# Antibody variants against a Cupriavidus DUF1488 domain-containing protein

Target sequence: MPKSFSIHSPQPSDDGEQVYFTIEANGAKSRGHISRSALDELAGGHIGDLGEVFDKHRDQIKEAAHLKWLVNPSLDPIVLSSDDF

Starting Fv, numbered sequentially along each chain: VH: EVQLVQSGAEVKKPGASVKVSCKASGYTFNDYPMHWVRQAPGQGLEWIGGIDPNNGETKYRQKFQGRVTMTADTSTSTVYMELSSLRSEDTAVYYCARLGVVKIGPGKPSLRPVWGQGTLVTVSS VL: DVQVTQSPSSLSASVGDRVTITCRSSQSLLEGNGQTFLSWYLHKPGKAPQLLIYEASNRASGVPDRFSGSGSGTDFTLTISSLQPEDFATYYCMQNKTGPITFGQGTKVEIK

All structures and changes in binding described here are computed predictions, not measurements.

## Design 1

What does VH Gly50Phe + VL Gly32Asp do to the starting Fv, our first baseline, which has no reliably modelled contacts?

Predicted affinity falls. This design cannot be placed reliably on the target either, so contacts offer no explanation.

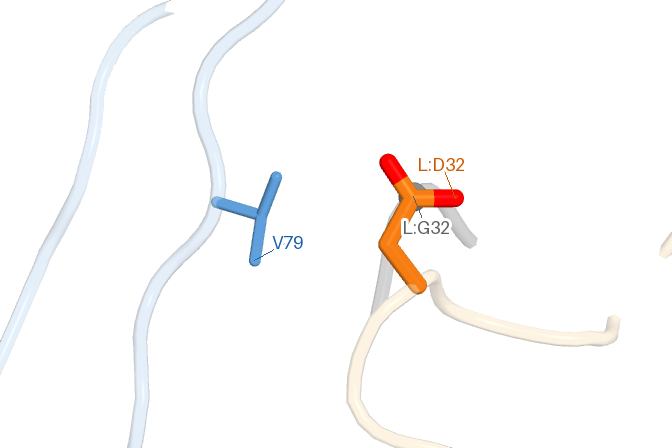
VL Gly32Asp and target Val79, with the old residue gray, the new one orange and the target blue. These views use one predicted model apiece and draw its polar contacts as dashes; the description keeps to bonds found in a majority of the models.

## Design 2

How does VH Pro33Tyr fare, in CDR-H1?

It ranks worse than the baseline. The binding position remains uncertain, leaving the cause open.

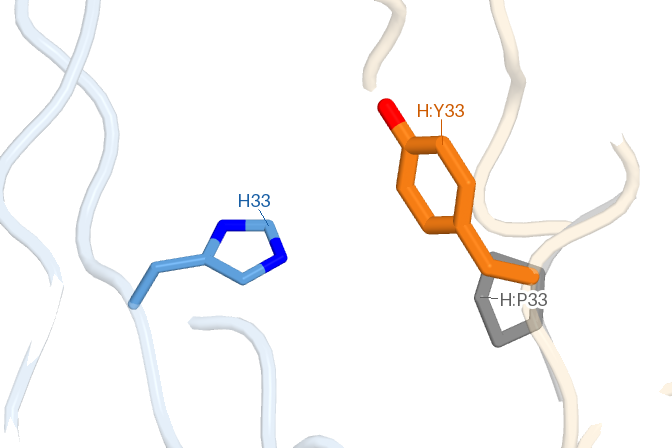
VH Pro33Tyr with target His33.

## Design 3

What follows from VL Glu31Val + Thr98Leu, which makes CDR-L1 and CDR-L3 more hydrophobic?

The pair is predicted to impair binding. There is still no dependable complex, and neither replacement can be singled out.

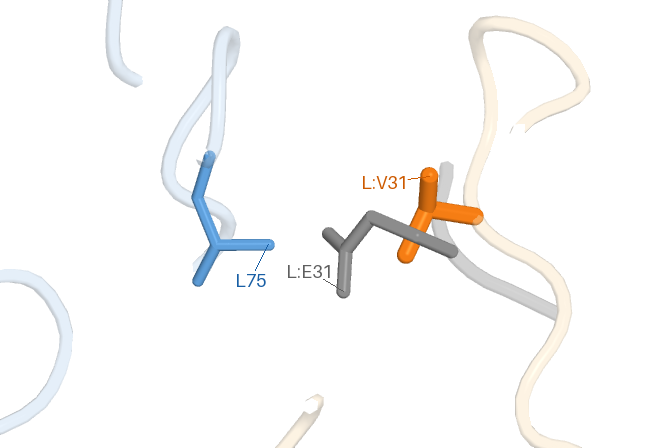
VL Glu31Val with target Leu75.

## Design 4

What happens with VH Lys59Ile in CDR-H2, where the lysine's contacts are unknown?

Predicted affinity rises sharply, and this becomes the baseline. The Fv now takes a well-defined position, with VH Ile59 against Leu70 on a target helix. A branched hydrocarbon probably suits this nonpolar surface much better than a long, charged side chain, which is costly to bury.

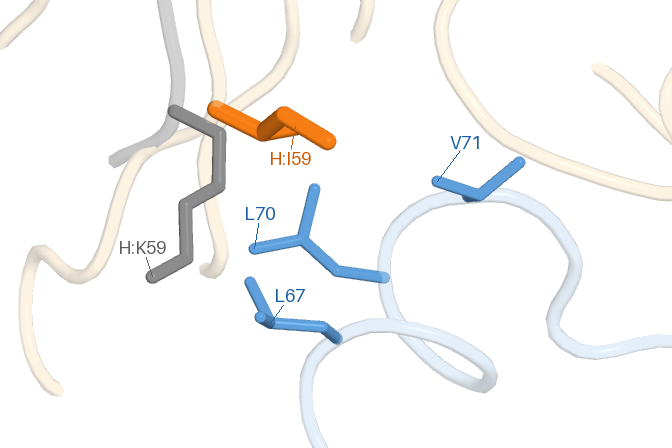
VH Lys59Ile with target Leu67, Leu70 and Val71.

## Design 5

How does VH Thr58Leu + Val101Ser compare, when Thr58 grazes target Leu70 and the Val101 backbone hydrogen-bonds to target Ser74?

It is a poorer predicted binder. VH Leu58 only skims the helix, and Ser101 keeps the backbone bond. Although VH Ile59 gains target Leu67, packing is lost elsewhere at target Val71, Pro73 and Leu75, which may explain the decline.

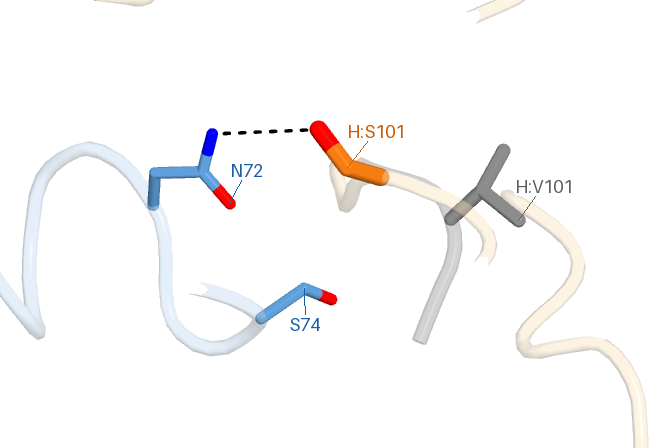
VH Val101Ser with target Asn72 and Ser74.

## Design 6

What about VH Tyr32Ser + Glu57Leu, where Tyr32 brushes target Trp69 and Glu57 rests on target His66?

This design ranks better, and both replacements join the baseline. VH Ser32 remains peripheral, while Leu57 covers target His66, Leu67 and Leu70. VH Lys103 gains contacts with target Pro73 and Ser74, and VH Asp52 stops packing against target His66. Extending the hydrophobic patch near VH Ile59 is a plausible cause, though neither replacement is tested alone.

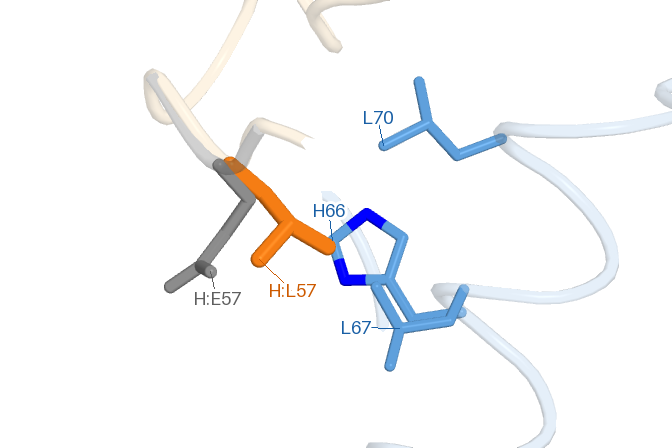
VH Glu57Leu with target His66, Leu67 and Leu70.

## Design 7

What comes of VH Pro33Ile + VL Ile101Phe, given that the proline sits against target Trp69, Leu70 and Pro73, and VL Ile101 against target Val71?

Predicted affinity falls steeply. The Fv no longer docks reliably. Both sites may be too snug for larger side chains, but their effects cannot be separated.

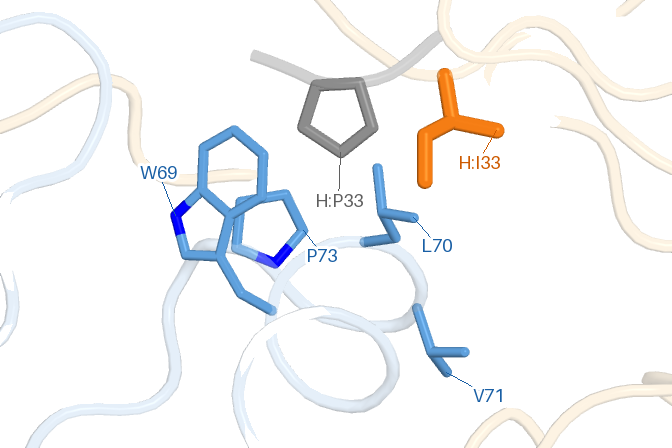
VH Pro33Ile with target Trp69, Leu70, Val71 and Pro73.

## Design 8

How does VH Asp52Thr + Lys103His rank? Asp52 hydrogen-bonds to target His66 and touches Trp69; VH Lys103 lies against target Ser74 and shares a backbone hydrogen bond with Pro73.

It ranks far worse. Both new residues keep the packing but lose the hydrogen bonds, and other contacts with target Val71 and Ser74 disappear. Threonine may be a poor substitute for a carboxylate facing histidine, although either replacement could be responsible.

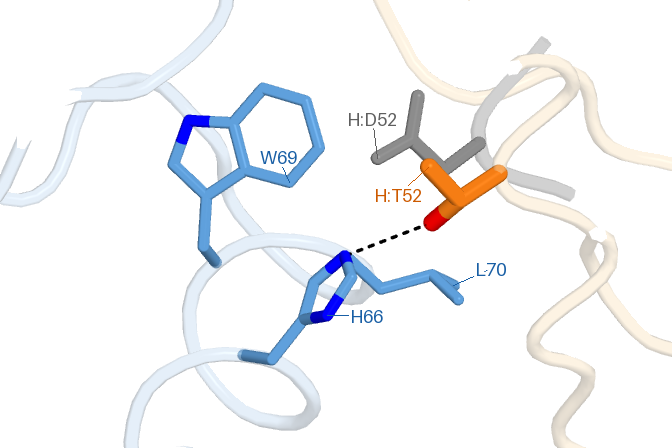
VH Asp52Thr with target His66, Trp69 and Leu70.

## Design 9

What does VH Lys103Thr + Gly105Leu do in CDR-H3, where Lys103 meets target Pro73 and Ser74, and Gly105 just reaches target Lys29?

The result is inferior by the score. Neither new residue holds a lasting contact. Adding a β-branched residue and removing a flexible glycine may reshape the loop.

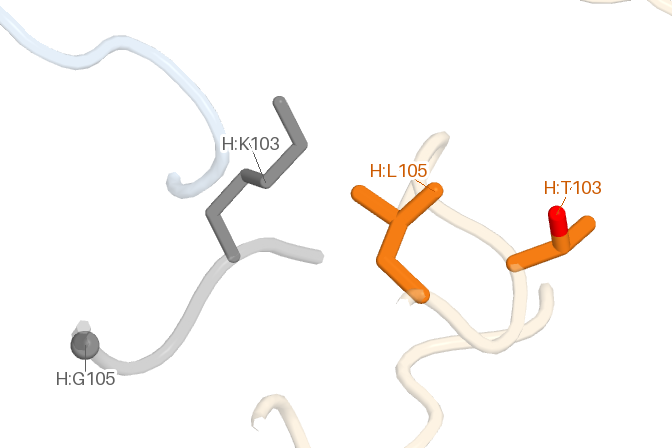
VH Lys103Thr + Gly105Leu, with no target residue near enough to draw.

## Design 10

What is the effect of VH Pro33Tyr + His35Ser? Pro33 nestles against target Trp69, Leu70 and Pro73, while VH His35 hydrogen-bonds to the target's Leu70 backbone and touches its Val71.

The pair is predicted to impair binding severely. No trustworthy placement remains. Tyrosine may crowd the helix, consistent with Design 2, and serine may be too short to stand in for histidine.

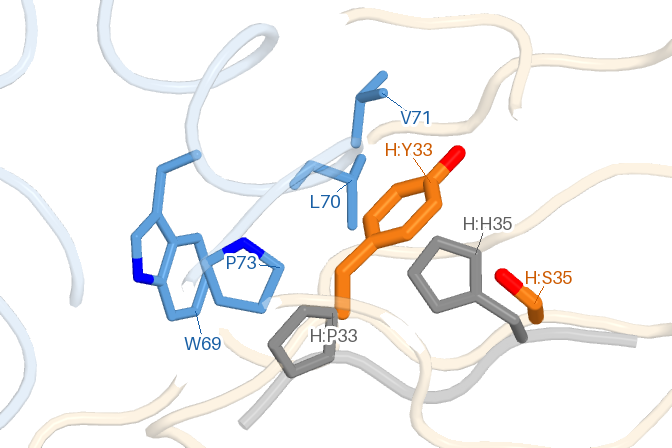
VH Pro33Tyr + His35Ser with target Trp69, Leu70, Val71 and Pro73.

## Design 11

What if VH His35Phe alone changes the ring facing target Leu70 and Val71?

Predicted affinity falls. Phe35 makes no stable contact, and VH Val101 and Lys103 lose their bonds to the target loop. Phenylalanine lacks histidine's hydrogen-bonding nitrogens, so this site probably needs polarity as well as shape.

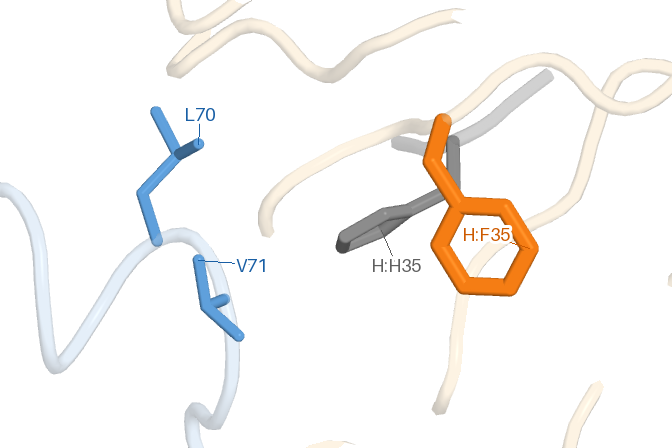
VH His35Phe with target Leu70 and Val71.

## Design 12

How does VL Gln35Phe + Asn96Thr fare? Gln35 hydrogen-bonds to the target backbone at Ser74 and Asp76; VL Asn96 packs against target Asn72, bonding through both backbone and side chain.

It is a much poorer predicted binder. VL Phe35 has no lasting partner, and Thr96 retains only the backbone bond. The Fv shifts, gaining some packing but parting VH His35 from target Val71 and VH Leu57 from target Leu70. The two amides likely help align the interface.

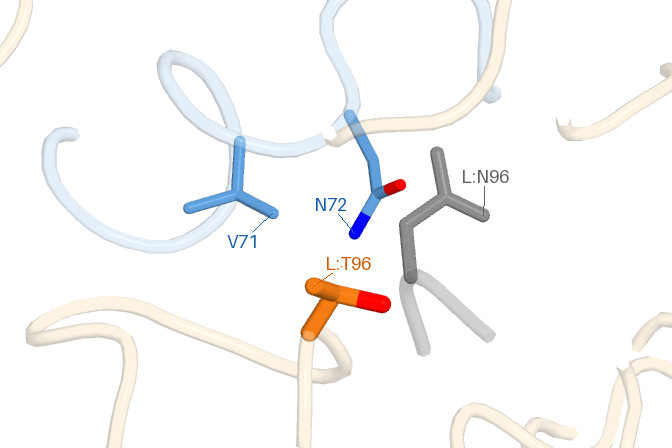
VL Asn96Thr with target Val71 and Asn72.

## Design 13

What follows from VH Gly50Trp + VL Lys97Tyr, when the glycine grazes target Leu70 and the lysine has no regular target partner?

The design is far inferior by the score. Its placement becomes uncertain. Tryptophan may not fit beside the helix, though the tyrosine could also contribute.

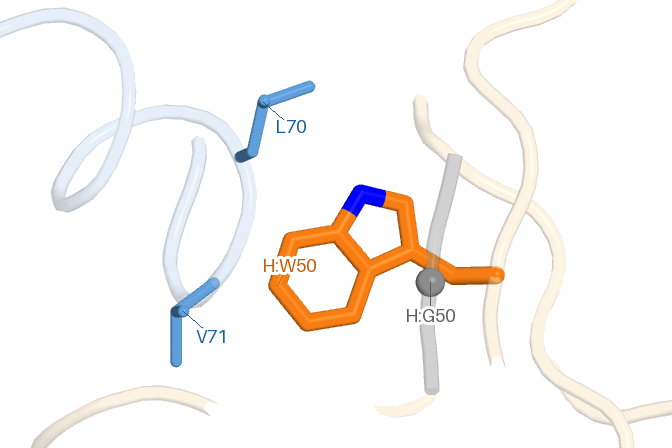
VH Gly50Trp with target Leu70 and Val71.

## Design 14

What does VL Glu31Val + Gly32Leu bring? Glu31 forms a salt bridge with target Lys68 and rests on Leu75, while VL Gly32 brushes target Val79.

Predicted affinity rises, making this the baseline. VL Val31 only skims target Leu75, VL Leu32 meets target Pro77, and VL Asn33 gains a hydrogen bond to the target's Asp76 backbone. The salt bridge goes, along with backbone bonds from VH Asn30 and Lys103 and some VH Asp52 packing. CDR-L1 may settle better against the target loop. Glu31Val also appears in Design 3, but with another partner and baseline.

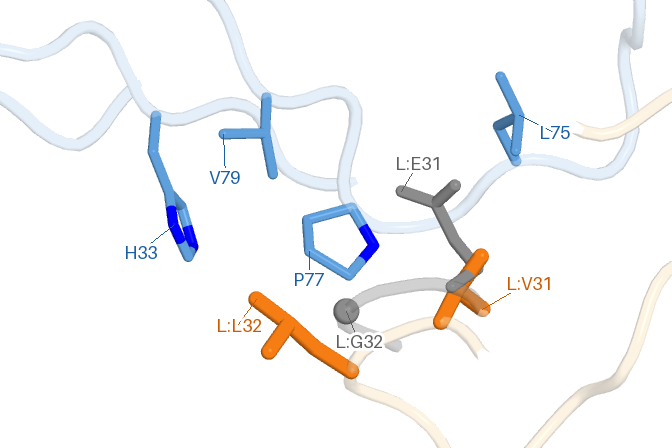
VL Glu31Val + Gly32Leu with target His33, Leu75, Pro77 and Val79.

## Design 15

How does VH Asp31Gly + Ile104Val compare, where the Asp31 backbone bonds to target Asn26, and VH Ile104 lightly touches target Asn26 and Ala28?

Predicted affinity is about unchanged, and the baseline stays. VH Gly31 grazes target Asn26 and Trp69 without the bond, while VH Val104 keeps the faint contacts. This edge of the interface seems tolerant.

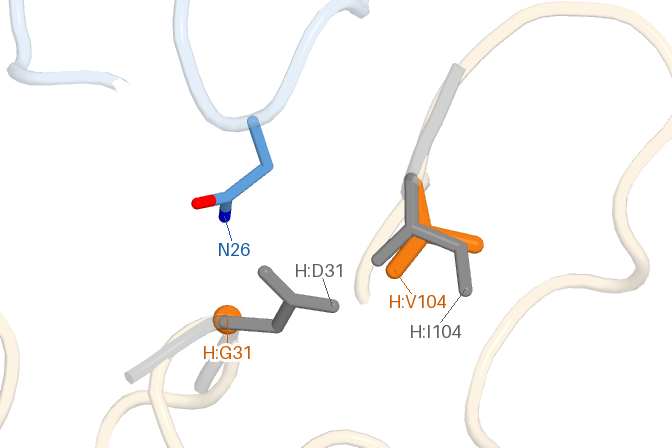
VH Asp31Gly + Ile104Val with target Asn26.

## Design 16

What does VH Gly50Glu do alone, at the glycine next to target Leu70?

It ranks far worse. No reliable complex emerges. Since designs with phenylalanine or tryptophan here also rank worse, lack of room is the likeliest common cause, with buried charge a possible extra cost.

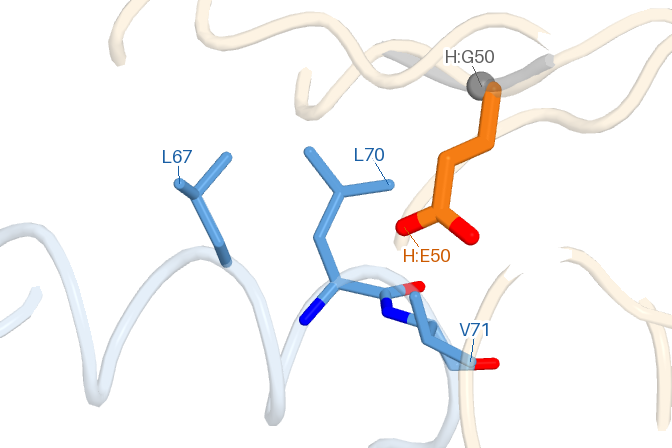
VH Gly50Glu with target Leu67, Leu70 and Val71.

## Design 17

What happens when VL Leu32Gly removes the side chain resting on target Pro77?

The design ranks about level with the baseline, which keeps Leu32. Glycine scarcely reaches Pro77, so that packing appears dispensable. This points to VL Glu31Val as the main contributor in Design 14, although valine's own contacts do not explain why.

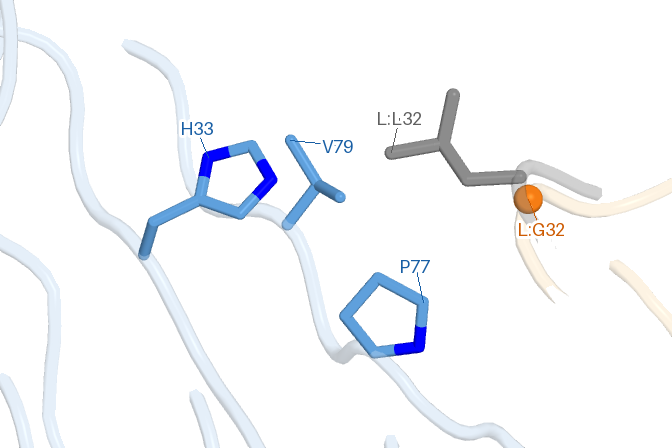
VL Leu32Gly with target His33, Pro77 and Val79.

## Design 18

What comes of VH Asn54Tyr + VL Ile101Tyr, when the asparagine hydrogen-bonds to target Asn26 and the isoleucine lies against target Val71?

Predicted affinity falls sharply. VH Tyr54 trades that bond for packing against target Lys3 and Ser4. VL Tyr101 still touches target Val71 and adds a bond to its backbone, but VL Asn96 loses packing with target Asn72. The lost bond may matter, as may aromatic bulk at VL 101, also present in Design 7.

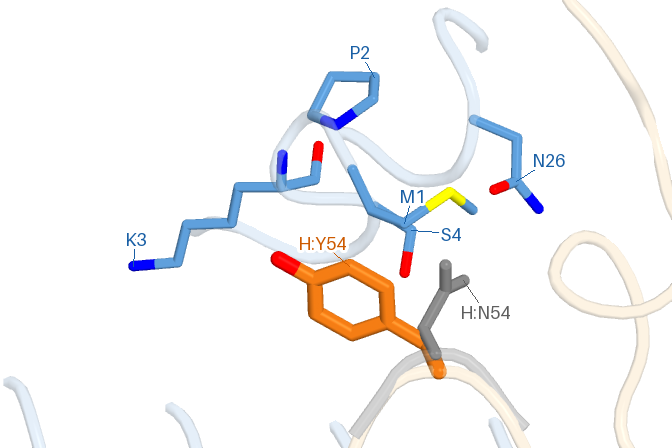
VH Asn54Tyr with target Lys3, Ser4 and Asn26.

## What this target wants

Design 14 is the best overall and a far better predicted binder than the start. It carries VH Tyr32Ser + Glu57Leu + Lys59Ile and VL Glu31Val + Gly32Leu.

Final sequence: VH: EVQLVQSGAEVKKPGASVKVSCKASGYTFNDSPMHWVRQAPGQGLEWIGGIDPNNGLTIYRQKFQGRVTMTADTSTSTVYMELSSLRSEDTAVYYCARLGVVKIGPGKPSLRPVWGQGTLVTVSS VL: DVQVTQSPSSLSASVGDRVTITCRSSQSLLVLNGQTFLSWYLHKPGKAPQLLIYEASNRASGVPDRFSGSGSGTDFTLTISSLQPEDFATYYCMQNKTGPITFGQGTKVEIK

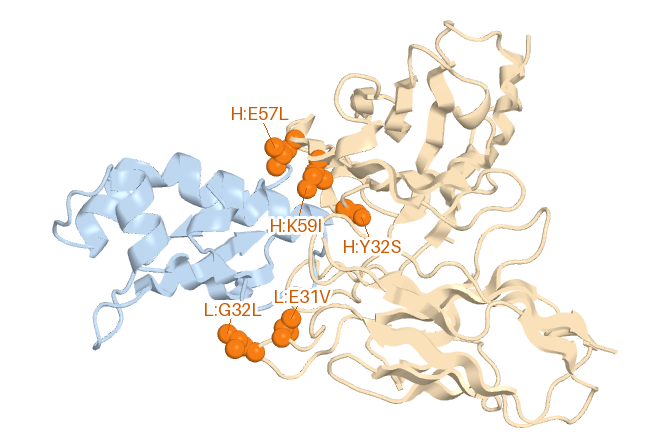
The whole final complex, with the target pale blue, the binder pale orange and side chains that differ from the start as orange spheres.

The predictions favor aliphatic side chains at VH 59, and probably VH 57, against the target helix around Leu70. Nearby, they favor keeping the compact VH Pro33 and Gly50, with VL Ile101 against target Val71.

Around this core they favor hydrogen-bonding partners: VH His35 for the target's Leu70 backbone and, judging from paired replacements, VH Asp52, VH Asn54 and VL Asn96 for target His66, Asn26 and Asn72 respectively. The target loop from Asn72 to Pro77 is held by VH Val101 and Val102 and VL Asn33 and Phe37, with valine apparently preferred to glutamate at VL 31.

The predictions argue against lysine at VH 59, bulk at VH 33 or 50, aromatic rings at VL 101, and trading the core's polar partners for larger hydrophobic groups.